Design review of a nanobody against a VanZ-like protein

An arginine near the C-terminal end of the target marks this site: in the starting model, hydrophobic side chains from the nanobody's CDR1, CDR2 and CDR3 converge on it. The target is a VanZ-like domain-containing protein from Candidatus Roizmanbacteria, and the binder is a 122-residue VHH.

Target sequence: MRKIMQIVYYWFPPLMWMGIIYFMSSQKSVSVTSDPVAEFVTFKTLHMIEYAFLFFLFYRAFHSLKNMQEYFFALYSFAIAISYSVTDELHQLLIPTRQGRIRDILFDMGGILIMYGIIRKVRLLRKLL

Starting binder: QVQLVESGGGSVQAGGSLRLSCAASGSDDDFLIMGWYRQAPGKQRELVAAIRLSGITMYADFVKGRFTISRDNAKNTVYLQMNSLKPEDTAVYYCKATGFDDDNFFGEKEYWGQGTQVTVSS

The predicted pose of the binder on its target:
Amino acid sequence: MRKIMQIVYYWFPPLMWMGIIYFMSSQKSVSVTSDPVAEFVTFKTLHMIEYAFLFFLFYRAFHSLKNMQEYFFALYSFAIAISYSVTDELHQLLIPTRQGRIRDILFDMGGILIMYGIIRKVRLLRKLL
Amino acid sequence: QVQLVESGGGSVQAGGSLRLSCAASGSDDDFLIMGWYRQAPGKQRELVAAIRLSGITMYADFVKGRFTISRDNAKNTVYLQMNSLKPEDTAVYYCKATGFDDDNFFGEKEYWGQGTQVTVSS
Repeated sequence: MRKIMQIVYYWFPPLMWMGIIYFMSSQKSVSVTSDPVAEFVTFKTLHMIEYAFLFFLFYRAFHSLKNMQEYFFALYSFAIAISYSVTDELHQLLIPTRQGRIRDILFDMGGILIMYGIIRKVRLLRKLL
Repeated sequence: QVQLVESGGGSVQAGGSLRLSCAASGSDDDFLIMGWYRQAPGKQRELVAAIRLSGITMYADFVKGRFTISRDNAKNTVYLQMNSLKPEDTAVYYCKATGFDDDNFFGEKEYWGQGTQVTVSS
């Protein structure tokens, strides 16, 4: 009972976020600004934050495990988030108004690395793990 | 270099109490999680209790209600209050702490104490 609630508490959020990413990625592209540079910066920043948050949610979920060695939780979280970013870019190639680009994966990696660096330095975020 | 020093072990009659302490030295940062494991002769080491930096606690099913884990982050010290001890609680109790690995940016590192004997006689 309590064990099941702990599993849901830690593992539902990253799975839910993956579903939200998939749903938003499935939608046709919309313009939010008329300035091409502002639109590029806005969407790349949002995408970076999106995958930074996915990394955080998985990293938090891995820290809930009792009996695993803890050496590689960050690497596991990186691998899952990057793999999902790759699948997301491949999925976008199937959407008529969306474009998948390898460069976008690099931005996502940067966002994830920044999030990890912030977690290492900011005590408040470490307390959320 | 990080060192974990356990104290508070010893012998006690069944139904008695002991308070284990584990002080960490050699790290300027808070540990992400600290806890206690135990190993009885001929058995595998098993989790007893753990406490996160947030104060969230986790207990093995066999010790819930009898043991209380707490943590003083300012002293990098974790405590295990063991009440209503049973002979089957006899084991070597090990302190564990986990933090970021300074030598591996992507890694976390586990630190273990040398263990303290707890003996509960009938």

All structures and effects on binding here are computed, and none has been tested by experiment. Numbering is sequential along each chain and follows no antibody scheme.

The arginine is target R126, and binder L32, L53 and F100 lie against it. It belongs to a basic helical patch with target R120, R123 and K127, next to Y116. The site also takes in target H63 and a loop running from K66 to F72.

1. F100D is predicted to weaken binding relative to the starting design. Binder F100, in CDR3, rests against target R120 and R126. The aspartate forms salt bridges with both, but stays closely packed only against R120. Elsewhere, the backbone of binder D30 gains a hydrogen bond to target R126, and binder L32 meets target H63. The likely reading is that a broad nonpolar surface against these arginines is worth more than an opposite charge, which must shed water to pair with them. F100 stays.

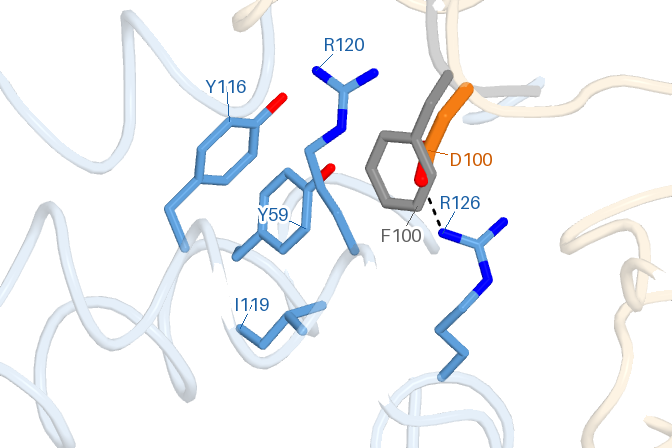
F100D, with the old side chain in gray, the new one in orange, and target Y59, Y116, I119, R120 and R126 in blue. Dashes in these pictures mark polar contacts in a single prediction; some don't hold up in repeat predictions, and the text doesn't count them.

2. For the F100A mutant, the computed affinity declines. Where the ring covers target R120 and R126, alanine only grazes R120, and a new contact between binder L32 and target H63 does not make up the difference. Since alanine adds no charge, lost packing is the simplest explanation for both this result and the aspartate's. The starting design remains the best design so far.

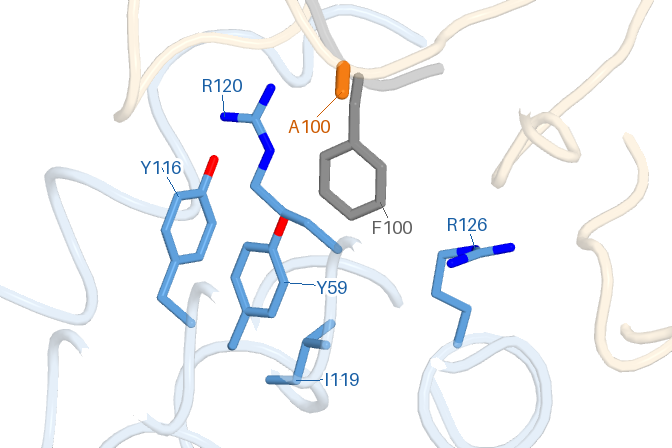
F100A among target Y59, Y116, I119, R120 and R126.

3. The modeled effect of R52N on binding is neutral. Binder R52, in CDR2, lies against target H63 and hydrogen bonds to its backbone. The shorter asparagine gives this up and just brushes target L129. Meanwhile binder S54 gains a hydrogen bond to the backbone of target K127, and binder E110 comes near the like charge of target E70. Either the arginine's contacts are worth little in this pose or the new bond offsets their loss. The mutation is not kept.

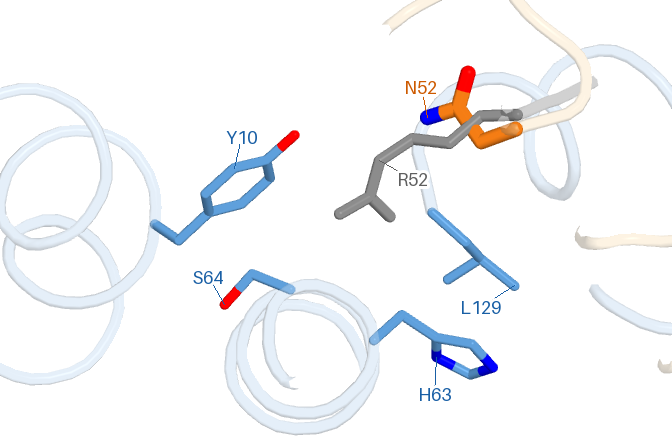
R52N with target Y10, H63, S64 and L129.

4. For this binder, D101E is expected to be binding-neutral. This CDR3 residue hydrogen bonds to target R120 through its backbone, and glutamate does the same, which probably explains why a longer side chain makes no difference. Binder E110 again sits near target E70 in this model. D101 is retained.

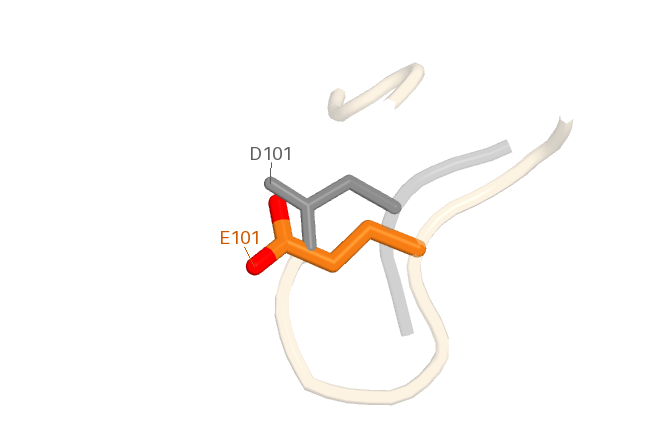
D101E, with no target residue close enough to be drawn.

5. Carrying E110A, the nanobody is predicted to bind more strongly than the best design so far. Binder E110, in CDR3, leans on target Y71, whereas alanine makes only a glancing contact with target Q69, so added packing does not explain the gain. Charge may: the models of mutants 3 and 4 put this glutamate near target E70, and alanine removes the chance of that repulsion. The inference is tentative, because the starting model does not show that close approach. E110A is carried forward.

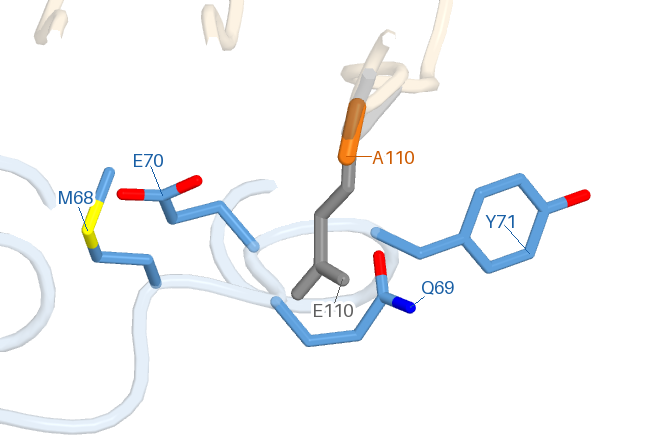
E110A beside target M68, Q69, E70 and Y71.

6. E108K comes in with no predicted change from the best design so far, now the E110A mutant. Binder E108, in CDR3, hydrogen bonds to target Y59 and H63 and sits against H63 and E70. Lysine keeps the bond to H63 and the contact with E70. Binder D29 also gains packing and a salt bridge with target R126, while binder R52 moves a hydrogen bond from the backbone of target L129 to that of L65. A positive charge beside E70 looks attractive, but the gains and losses appear to cancel. E108 stays.

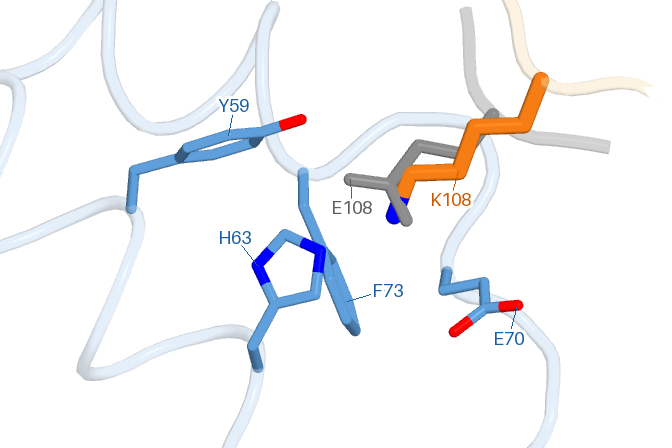
E108K with target Y59, H63, E70 and F73.

7. The expectation for L53D is weaker binding. Binder L53, in CDR2, nestles against target R123, R126 and K127. Despite all that positive charge, aspartate leaves the patch and only skims target H63, and the whole binder shifts. New contacts appear, including a salt bridge from binder D29 to target R126, but target Y116 loses its packing with binder F100 and its hydrogen bond to the backbone of binder F105. As at position 100, the long basic side chains seem to serve as a surface for hydrophobic packing. L53 stays.

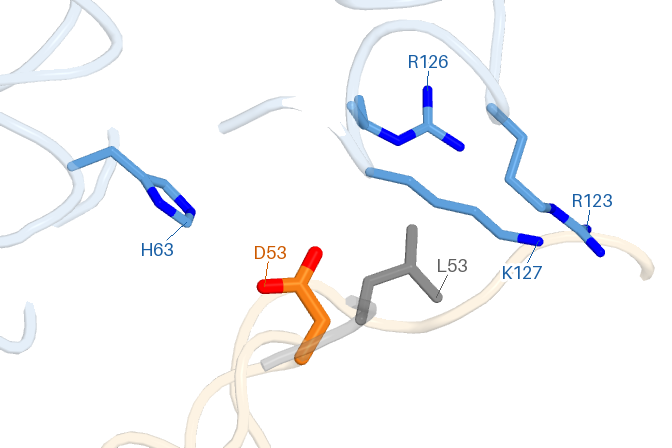
L53D with target H63, R123, R126 and K127.

8. For the G35E mutant, the modeled affinity holds steady. Binder G35, in CDR1, has only a marginal contact with target M68. Glutamate puts a negative charge near target E70, and binder D30 no longer packs against target R123. Both changes look unfavorable, so the contacts do not explain the neutral result. The mutation is set aside.

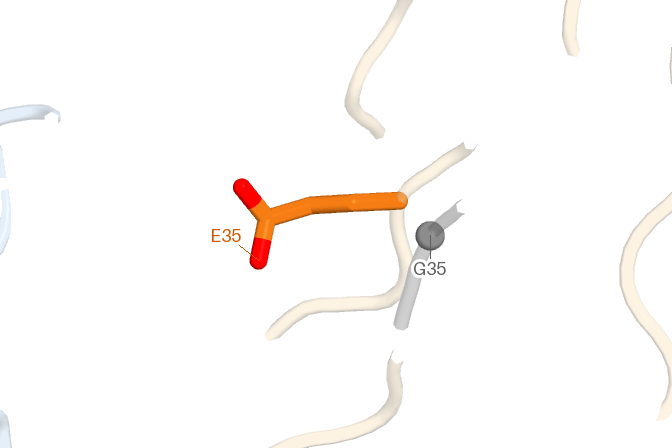
G35E, with no target residue near enough to appear.

9. The predicted effect of D29E on binding is neutral. Neither aspartate nor glutamate at this CDR1 position holds a consistent contact with the target. The charge is conserved, and the extra methylene presumably has nothing to act on. D29 is retained.

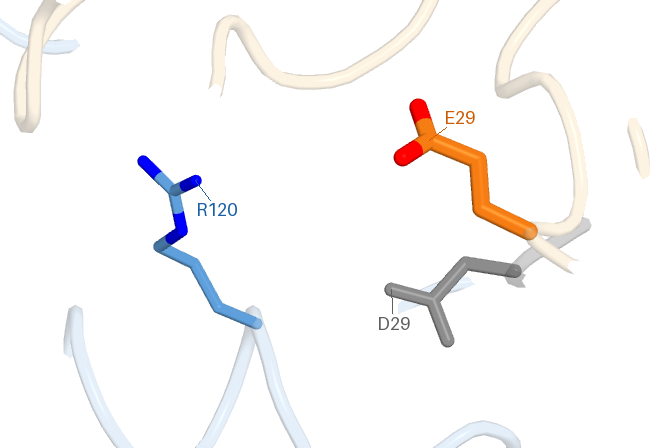
D29E shown with target R120.

10. For this binder, I56Y is computed to neither help nor hinder binding. Binder I56, in CDR2, scarcely reaches target Y10, while the larger tyrosine settles against it. Binder R52 also picks up contact with target S64. The added packing brings no clear benefit, perhaps because it lies at the rim of the interface and buries little surface. The mutation is not kept.

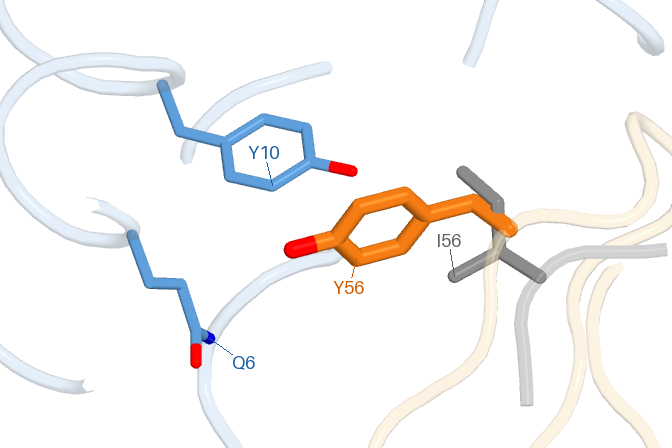
I56Y near target Q6 and Y10.

11. Carrying I33T, the nanobody is expected to bind about as well as the best design so far. Binder I33, in CDR1, presses against target M68, and the smaller, polar threonine only brushes M68 and E70. Among other rearrangements, binder R52 gains a salt bridge with target E70, binder I56 meets target Y10, and binder F106 comes away from target Y116. The new contacts may balance the lost packing. I33 stays.

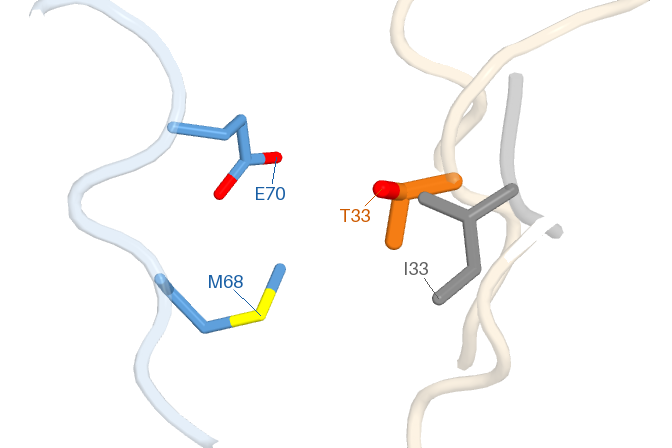
I33T beside target M68 and E70.

12. F105S registers no computed change from the best design so far. Binder F105, in CDR3, lies across target Y116 and R120 and hydrogen bonds to both through its backbone. Serine keeps only faint contact with them, and the bonds from binder D101 to target R120 and from binder E108 to target H63 also go. In exchange, the backbone of binder G107 bonds to target Y116, and E108 bonds to the backbone of target F73. CDR3 seems able to resettle and compensate for the missing ring. The mutation is not carried forward.

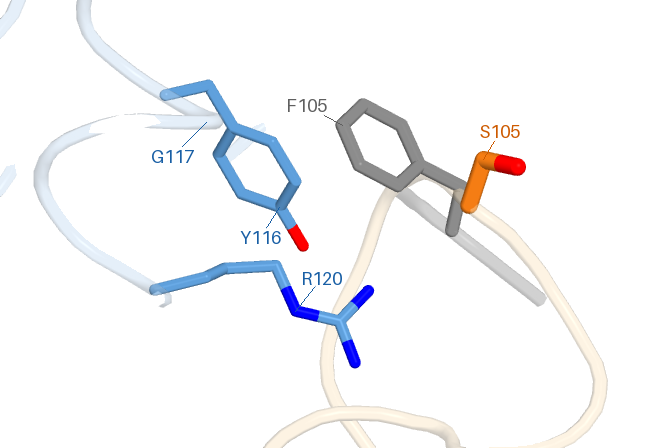
F105S with target Y116, G117 and R120.

13. L32E is expected to weaken binding. Binder L32, in CDR1, rests on target R126. Glutamate keeps that contact and adds a salt bridge, but it also lands near target E70, and the binder changes position. Binder L53 comes off target R126 and binder F100 comes off target Y116, while binder R52 turns to target N67, M68 and E70. This position lies between opposite charges, and the repulsion and disturbed packing plausibly outweigh the salt bridge. L32 stays.

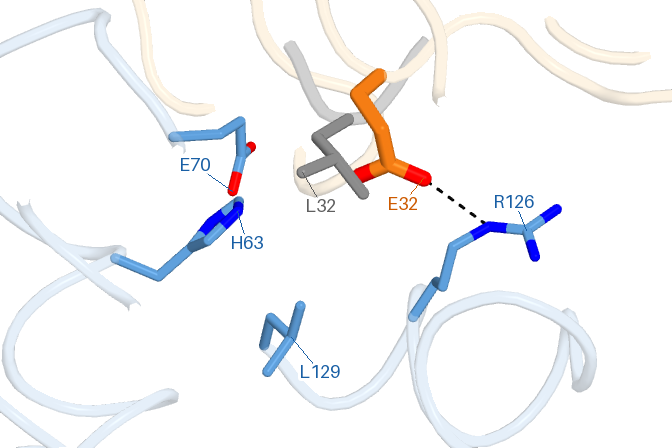
L32E among target H63, E70, R126 and L129.

14. For the F100L mutant, the predicted affinity is about unchanged. In the best design so far, binder F100 contacts target Y116 as well as R120 and R126. Leucine lets go of Y116 but still covers the arginines. Binder L32 and L47 gain contact with target H63 and K66, respectively, and binder D30 loses its packing against target R123. Set beside the aspartate and alanine results, this suggests that position 100 needs hydrophobic bulk, which need not be aromatic. F100 is retained.

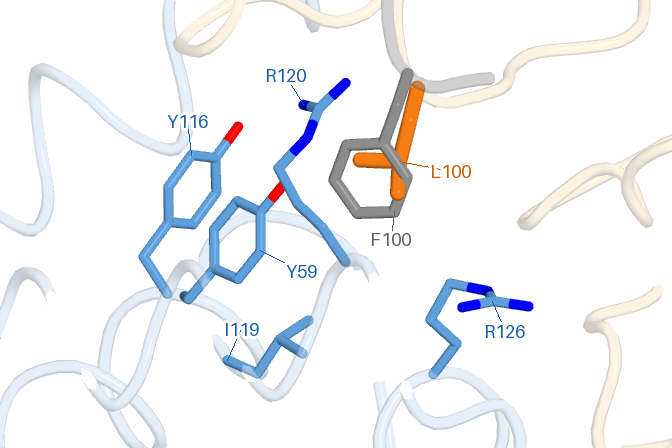
F100L among target Y59, Y116, I119, R120 and R126.

15. The modeled effect of T98I on binding is strongly positive. Binder T98, in CDR3, hydrogen bonds to the backbone of target M68 and sits against E70. Isoleucine gives up that bond and fits against target M68 and Q69. Binder I33 gains contact with target K66 and N67, and binder L32 moves from target R126 to H63. Hydrogen bonds from binder R52 to the backbone of target L129 and from binder E108 to target Y59 are lost. Isoleucine is branched like threonine but larger and nonpolar, and it probably lets the target loop seat more snugly on the binder. T98I is kept.

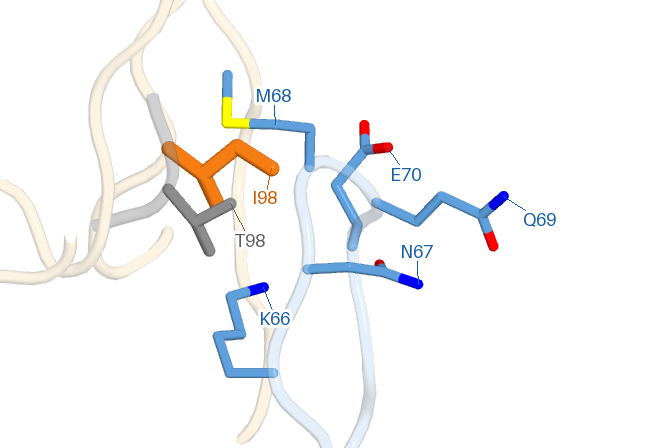
T98I beside target K66, N67, M68, Q69 and E70.

The best design overall carries E110A and T98I. It is predicted to bind far better than the starting design, and its interface is modeled with confidence.

Final binder: QVQLVESGGGSVQAGGSLRLSCAASGSDDDFLIMGWYRQAPGKQRELVAAIRLSGITMYADFVKGRFTISRDNAKNTVYLQMNSLKPEDTAVYYCKAIGFDDDNFFGEKAYWGQGTQVTVSS

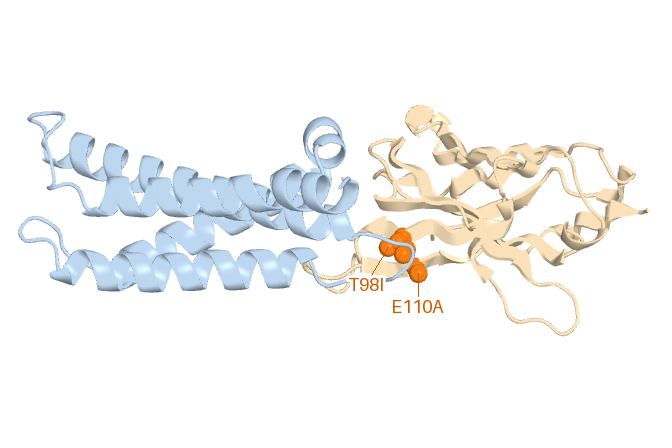
The final complex, with the target in pale blue, the binder in pale orange, and the side chains changed by T98I and E110A as orange spheres.

The predictions favor a binder that brings nonpolar surface to both the target loop and the basic patch. At the loop, target M68 is surrounded in the final model by binder I33, Y37, A50, K96 and I98. Isoleucine is strongly preferred to threonine at binder position 98, a comparison made only with E110A present. At binder position 110, beside target E70, a small uncharged side chain is preferred to glutamate.

At the basic patch, the models favor a large hydrophobic residue at binder position 100, either phenylalanine or leucine, against target R120 and R126. They also favor leucine over an acid at binder position 53, against target R126 and K127, and at position 32, which ends up on target H63. Binder F106 lies against target A74, L75, F78, L113 and Y116, but no mutant tests its importance. Binder positions 29, 33, 35, 52, 56, 101, 105 and 108 each tolerate the one substitution tried, all before T98I.

The main things to avoid are shrinking binder position 100 to alanine and trading hydrophobic packing on the target's arginines for charge pairing. Acids at binder positions 32, 53 and 100 all lower predicted binding, even where they form salt bridges.